Substitutions in a nanobody designed against a bacterial DUF86 domain-containing protein

The binder covers a largely helical surface of the target, a bacterial DUF86 domain-containing protein, where aliphatic side chains lie among polar and charged ones and a loop adjoins the helices. All structures and outcomes described here come from computational prediction of the interface, and none is measured.

Target sequence: MSRDDAALLDIIRAGQLILEFAQGLSREQLNSDVRTQSAILYQIAVMGEATKRLSREFREQHPEAPWDDMAGMRDIVAHQYDRIDLDIVWQVIQRNIPELLSVLVTLLPHPDP

Starting nanobody sequence: QVQLVEYGGGSVQAGGYLRLSCVASGSISDALIMGWYRQAPGKERELVASIIVNGITNYADSVKGRFTISRDNAKNTVYLQMNSLKPEDTAVYYCAALVLDYRIRSYWGQGTQVTVSS

Computed backbone of the complex, before any changes:
């Protein structure tokens, strides 16, 4: 398994966990359910770190993916002032992760018969 | 194991509509994402629309407002309603699924041709 393949799997697994944790969650509950909020934020950071491990060559070969948005996800949770913009987190859950995963479907190897 | 079969392709005039269906065999309830992708001659395969396990949908900018993806879990089927078709929509349309057990696998159908004439 290549380093890019391993990073890609880590990105997808983190995305899966975020979507599972967010299932049924309202925007208001993202603010009030601190346990679920913390779990989501941790996986956003994991996803951002895994994205940084992808090679420049891999990212250049697949410009349709939102690599800039993905690379910035770690910064969302690592504010110096410990203030997290939950509207941005909500956009990550509702738009960025579904968009990313939909593109990554085209990048995965097909199972062999 | 998941097998996907597309139905509903064909030829229509610009401004027309088509409804594609993708029937899955096996357990599609485990799919994180179901989606429609298309490939025109000489171009790379591109996302058209997707629906994830929690119901969130994603659309390519070129089809927003014209295409609608939906899922019927009881029938193991995902639909793509294509309205206001344009010649630029001409492509082979593929159904795909991302399944997340202990392995991450994508599954693809054989494709169905959609041709939109002026």
């Amino acid at each position: 398994m290549s380093r890019d393949d391993a990073a890609l799997l880590d990105i997808i697994r983190a995305g899966q966990l975020i979507l599972e944790f967010a299932q049924g969650l309202s925007r208001e509950q993202l603010n009030s359910d601190v346990r679920t909020q913390s779990a989501i934020l941790y996986q956003i950071a994991v996803m951002g770190e895994a994205t940084k491990r992808l090679s420049r060559e891999f990212r250049e070969q697949h410009p349709e993916a939102p690599w800039d948005d993905m690379a910035g996800m770690r910064d969302i949770v690592a504010h110096q002032y410990d203030r997290i913009d939950l509207d941005i987190v909500w956009q990550v859950i509702q738009r960025n992760i579904p968009e990313l995963l939909s593109v990554l479907v085209t990048l995965l190897p097909h199972p062999d018969p | 194991q998941v097998q996907l079969v597309e139905y509903g392709g064909g030829s229509v005039q610009a401004g027309g509509y088509l409804r594609l269906s993708c029937v899955a065999s096996g357990s599609i309830s485990d799919a994180l994402i179901m989606g429609w992708y298309r490939q025109a001659p000489g171009k790379e395969r591109e996302l058209v629309a997707s629906i994830i396990v929690n119901g969130i949908t994603n659309y390519a900018d070129s089809v927003k407002g014209r295409f609608t993806i939906s899922r019927d879990n009881a029938k193991n089927t995902v639909y793509l309603q294509m309205n206001s078709l344009k010649p630029e929509d001409t492509a082979v349309y593929y159904c795909a699924a991302l399944v997340l057990d202990y392995r991450i696998r994508s599954y693809w159908g054989q494709g169905t041709q959609v041709t939109v004439s002026s």

Residues are numbered sequentially along each chain, without an antibody numbering scheme, and substitutions are always in the binder. Each candidate is built from and compared with the baseline, the best design up to that point.

(1) I33->F replaces a CDR1 residue that rests against target L101 and S102. Relative to the baseline, the substitution seems in the prediction to strongly disfavor complex formation. No reliable binding mode emerges, so there are no new contacts to explain the loss, and the starting design remains the baseline.

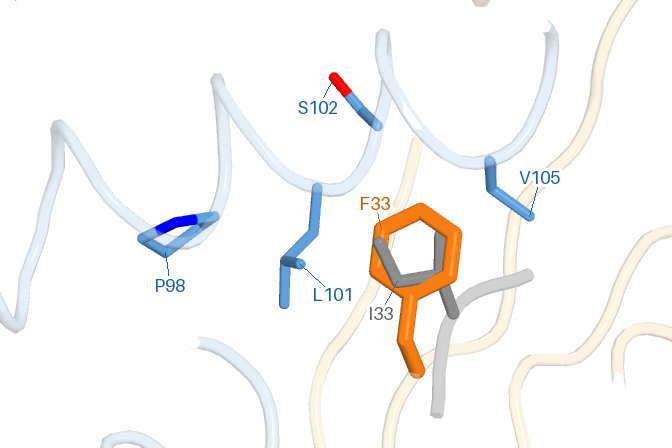
Close-up of I33->F near target P98, L101, S102 and V105, with the old side chain in gray, the new one in orange and target residues in blue. Only one of the repeated predictions is pictured each time, with dashes for its possible hydrogen bonds; the text follows the consensus of the predictions, so the two can differ.

(2) S50->D alters a CDR2 serine that hydrogen-bonds to target S102. Its predicted effect on binding is a large reduction. The complex cannot be modelled with confidence; one possibility is that the close approach to the helix leaves little room for anything larger than serine.

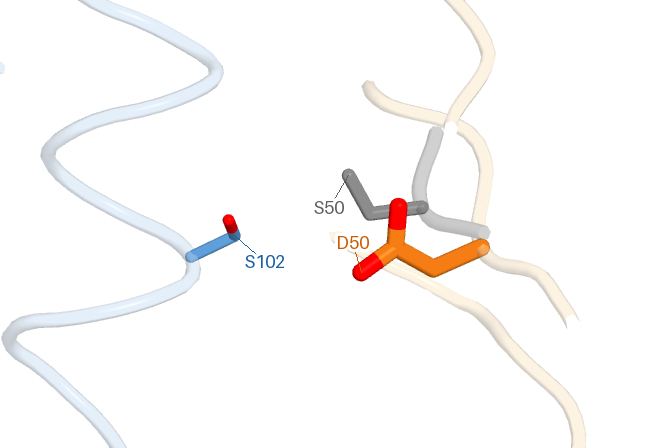
S50->D beside target S102.

(3) I33->F/R105->S changes the CDR1 contact with target L101 and S102, along with a CDR3 arginine lying against target P111. Placed in the baseline, the pair shifts predicted binding very unfavorably. The pose is again uncertain. Since I33->F fares as poorly alone, this says little about the serine, except that it provides no rescue.

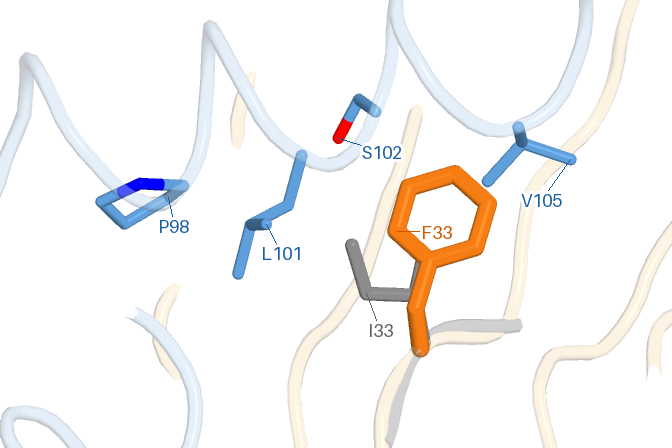
I33->F near target L101, S102 and V105, with the variant overlaid on the baseline pose.

(4) Y102->F/I104->N involves a CDR3 tyrosine that only grazes target R13 and an isoleucine that contacts target I12 and R13. The predicted advantage goes to the baseline by a wide margin. The variant has no dependable placement. A polar amide may be a poor partner for target I12, but the two substitutions are not tested separately.

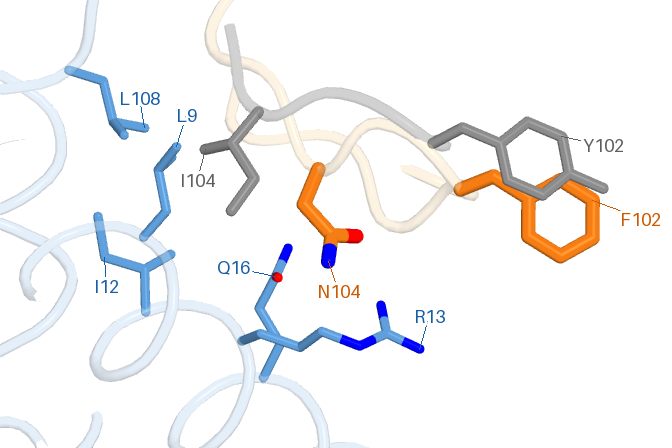
Y102->F/I104->N near target L9, I12, R13 and Q16.

(5) S50->F puts an aromatic ring in place of the serine hydrogen-bonded to target S102. In predicted binding, this variant is severely impaired. It yields no trustworthy complex. With an acidic and an aromatic replacement both faring badly, limited space is a plausible common cause.

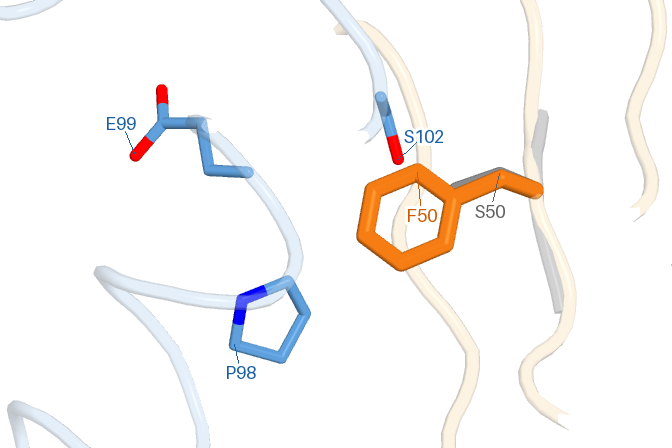
S50->F near target P98, E99 and S102, overlaid on the baseline pose.

(6) N58->D/S106->G alters a CDR2 residue touching target E99 and a CDR3 residue touching target L108. The modelled grip on the target loosens greatly. No pose is well supported. The aspartate could be repelled by target E99, and the glycine could make CDR3 too flexible, but neither effect is isolated.

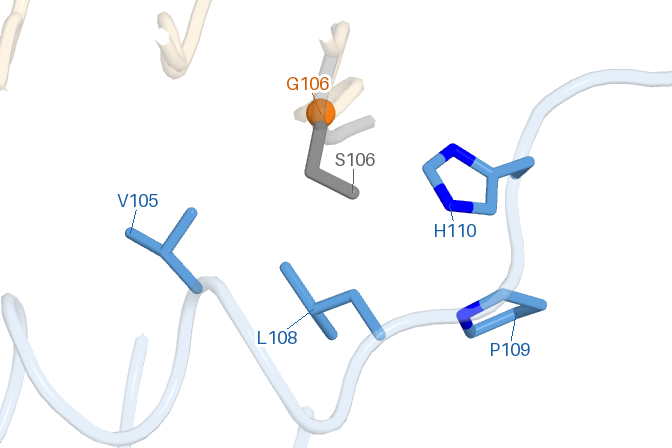
S106->G near target V105, L108 and H110, overlaid on the baseline pose.

(7) I33->F/L100->D combines the CDR1 substitution beside target L101 and S102 with replacement of a CDR3 leucine that rests on target Q16. The pair is predicted to favor complex formation and becomes the baseline. Binder F33 contacts target L101, S102 and now V105, while binder D100 forms a salt bridge with target R13. Binder V53 and I56 gain contacts with target L19 and I93, respectively, and binder S106 hydrogen-bonds to the backbone of target L108. Binder S50 loses its hydrogen bond, and binder I56 leaves target P98. Only D100 distinguishes this candidate from candidate 1, suggesting that an acid suited to this polar, positively charged patch anchors a pose in which the ring can fit.

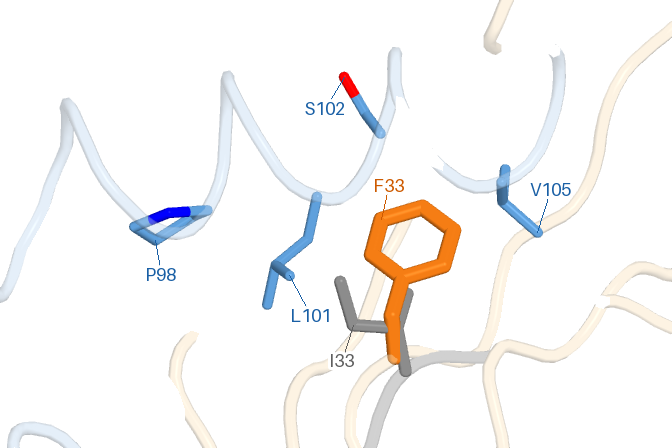
I33->F near target P98, L101, S102 and V105.

(8) L32->I exchanges a CDR1 leucine touching target Q16 for its isomer. The expected effect on binding is essentially nil. The isoleucine keeps the same contact, so this site seems indifferent to where the side chain branches. The baseline retains L32.

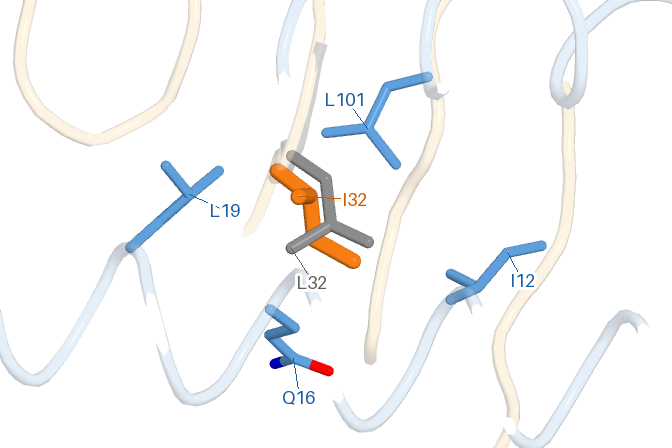
L32->I near target I12, Q16, L19 and L101.

(9) F33->Y adds a hydroxyl to the ring that lies against target L101, S102 and V105. Introduced into the baseline, it shifts predicted binding sharply for the worse. The model settles on no clear pose. The hydroxyl may lack both room and a hydrogen-bonding partner in this mostly nonpolar site.

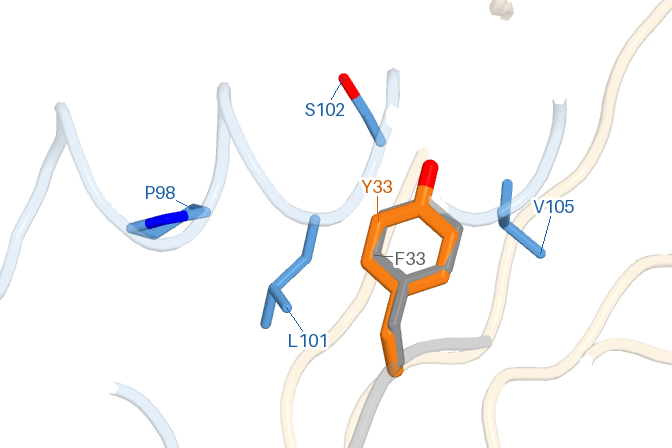
F33->Y near target L101, S102 and V105, overlaid on the baseline pose.

(10) N54->D places a charge on a CDR2 residue in marginal contact with target L19 and Q23. In predicted binding, the baseline has the advantage. The aspartate rests against target Q23 but forms no salt bridge, and binder I56 loses target I93. An uncompensated charge near a leucine may account for the cost.

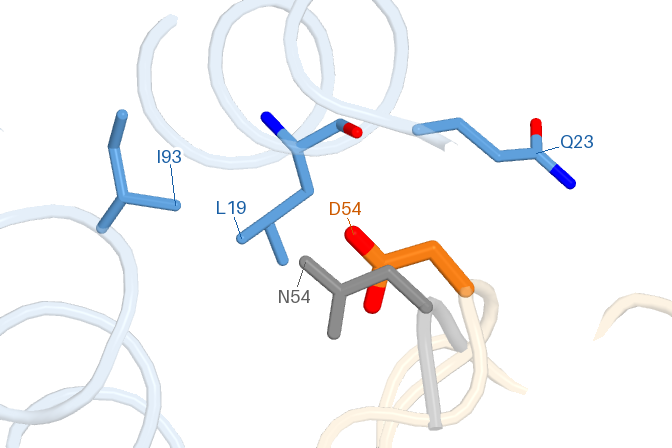
N54->D near target L19, Q23 and I93.

(11) L98->Y/R105->Y replaces CDR3 residues that contact target V105 and P111, respectively. The variant's computed binding is greatly impaired. Its position on the target is unresolved. The rings may crowd the end of the helix and the adjoining loop, though either substitution could be responsible.

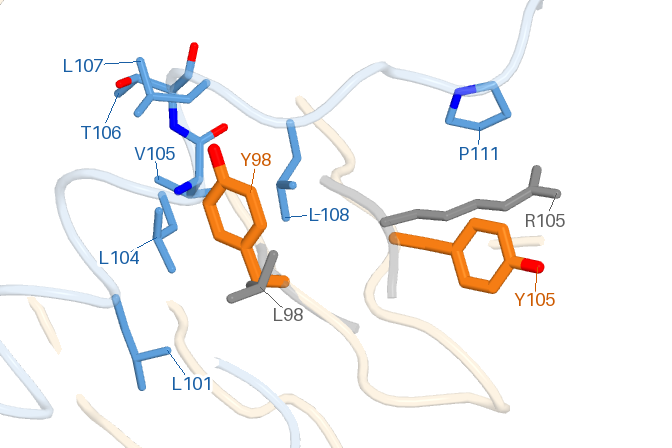
L98->Y/R105->Y near target L101, V105, L108 and P111, overlaid on the baseline pose.

(12) F33->S/A96->Y shrinks the CDR1 side chain covering target L101, S102 and V105 and enlarges a CDR3 alanine that just reaches target V105. The predicted grip slackens considerably. No credible complex results. Lost nonpolar contact at binder position 33 and crowding at 96 are both possible, and cannot be told apart.

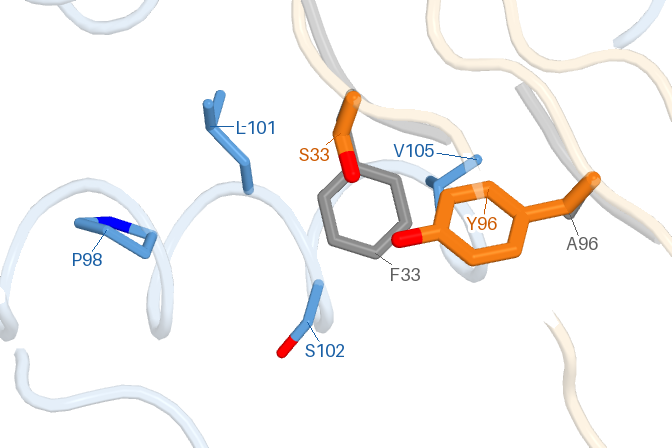
F33->S/A96->Y near target L101, S102 and V105, overlaid on the baseline pose.

(13) I56->Y replaces a CDR2 isoleucine that sits against target I93 and Q94. The substitution is predicted to disfavor complex formation heavily. The variant cannot be placed reliably, perhaps because a long, rigid ring does not fit where the compact aliphatic side chain does.

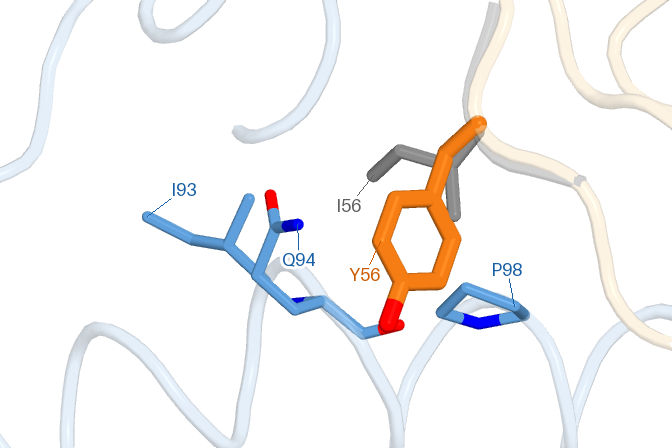
I56->Y near target I93, Q94 and P98, overlaid on the baseline pose.

(14) I52->T alters a CDR2 residue in contact with target L19 and P98. Its predicted effect on binding is a large improvement, and it is carried into the baseline. The threonine keeps both partners, binder N54 gains a hydrogen bond to the backbone of target L19, and binder D100 gains contact with target Q16. Threonine is β-branched like isoleucine but smaller, and may let CDR2 settle closer to the target.

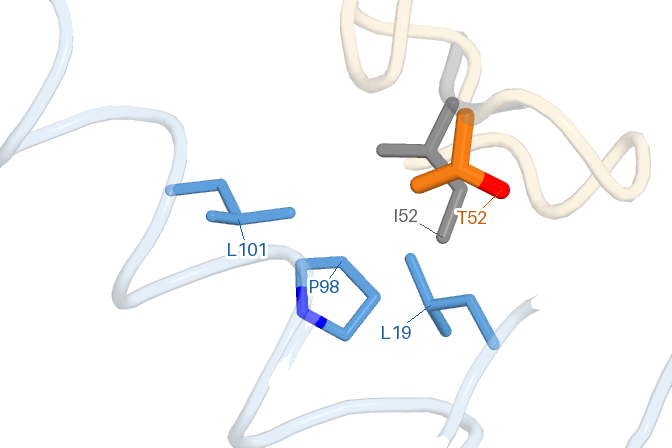
I52->T near target L19, P98 and L101.

(15) T52->K replaces that threonine, which touches target L19 and P98, with a long, basic side chain. In the new baseline, it moves predicted binding far in the unfavorable direction. No convincing pose is found. Lysine would bring length and charge into a nonpolar site that seems to prefer something small.

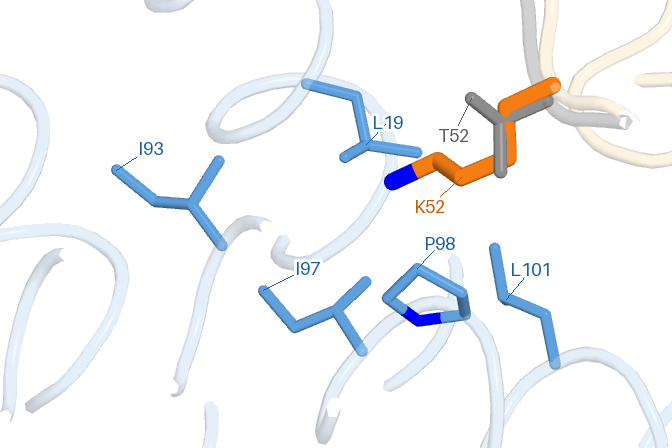
T52->K near target L19, I93, P98 and L101, overlaid on the baseline pose.

(16) N54->H replaces the asparagine that now contacts target L19 and Q23 and hydrogen-bonds to the backbone of the former. The computed comparison strongly favors the baseline. The histidine touches target L19, E20 and Q23 and hydrogen-bonds to Q23, but the backbone bond is gone. Binder I56 and D100 also lose their packing with target I93 and Q16, respectively. The new local contacts apparently do not make up for these losses.

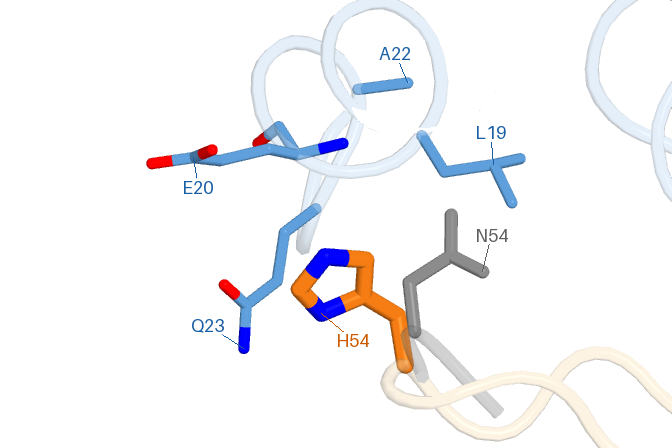
N54->H near target L19, E20, A22 and Q23.

(17) N54->S shortens the same asparagine, which lies against target L19 and Q23 and bonds to the target backbone. Binding is predicted to be impaired. The serine keeps both neighbors but not the hydrogen bond, probably because its hydroxyl cannot reach as far as the amide.

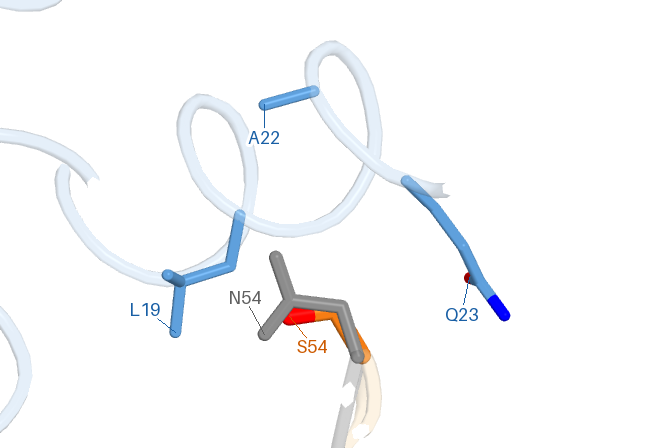
N54->S near target L19, A22 and Q23.

(18) F33->L exchanges the ring contacting target L101, S102 and V105 for an aliphatic side chain. The predicted grip tightens, and this candidate becomes the baseline. The leucine retains target L101 and S102 but gives up V105, and binder I56 loses target I93. The contacts alone do not explain the gain; a smaller, more adaptable hydrophobic group may fit with less strain.

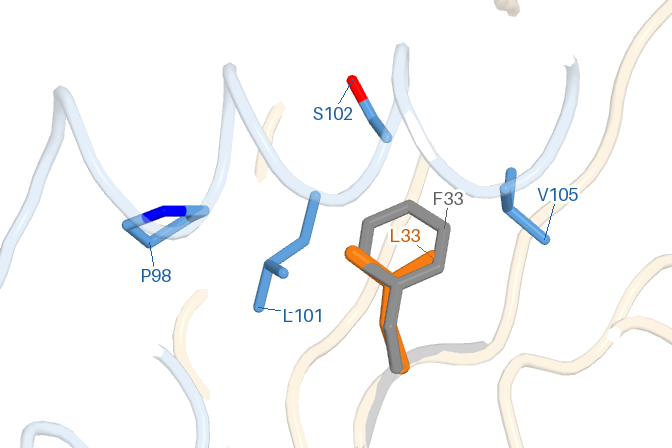
F33->L near target P98, L101, S102 and V105.

(19) N54->P removes the amide that hydrogen-bonds to the backbone of target L19 and sits beside target Q23. The substitution is predicted to disfavor complex formation strongly. The proline still touches target L19 and Q23 but cannot donate a hydrogen bond. Binder L32 and S106 lose target L101 and L108, respectively, while binder R105 gains target P111, suggesting that a stiffened CDR2 shifts the whole binder.

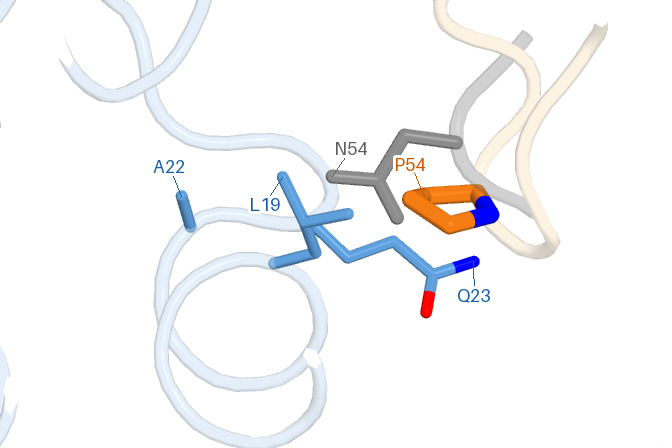
N54->P near target L19, A22 and Q23.

The best design overall is candidate 18, which differs from the start by I33->L/I52->T/L100->D. Its predicted binding is far better than that of the starting design, and its interface is modelled with confidence.

Final nanobody sequence: QVQLVEYGGGSVQAGGYLRLSCVASGSISDALLMGWYRQAPGKERELVASITVNGITNYADSVKGRFTISRDNAKNTVYLQMNSLKPEDTAVYYCAALVDDYRIRSYWGQGTQVTVSS

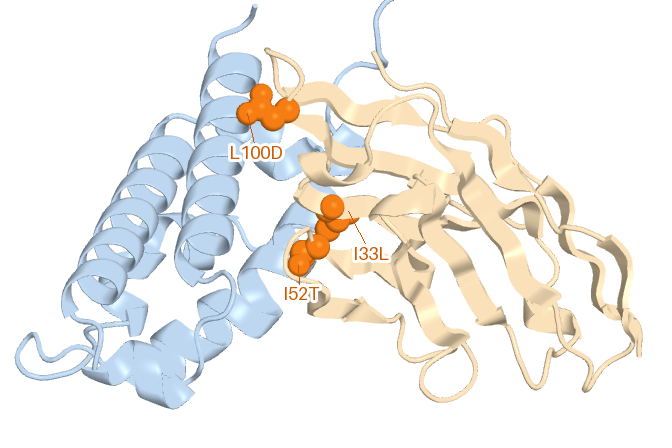
The whole final complex, with the target in pale blue, the binder in pale orange and the side chains that differ from the start as orange spheres.

The predictions favor compact side chains against this target's helices. At binder position 33, facing target L101 and S102, leucine is preferred to phenylalanine. At 52, against target L19 and P98, the small, branched threonine is preferred to isoleucine. Binder position 54 does best with asparagine, probably for its hydrogen bond to the backbone of target L19. Aspartate is favored at binder position 100, although it is never tested in the starting design alone. It first pairs with target R13 and in the final model hydrogen-bonds to target Q16, so its value may lie in suiting that polar patch as a whole.

Retained aliphatic residues carry much of the remaining modelled interface: binder L32 against target Q16, L19 and L101, where isoleucine serves about as well; binder I56 against target Q94 and P98; binder L98 against target L101 and V105; and binder I104 against target L9, I12 and R13. Binder R105 forms a salt bridge with target D112, and binder S106 hydrogen-bonds to the backbone of target V105. Framework residues Y37, L47 and W108, never varied, cover the target from S102 to H110.

In the binder, the predictions argue against tyrosine at 33 or 56, aspartate or phenylalanine at 50, lysine at 52, and aspartate, histidine, serine or proline at 54. Added bulk is generally disfavored, and extra contacts do not by themselves improve predicted binding.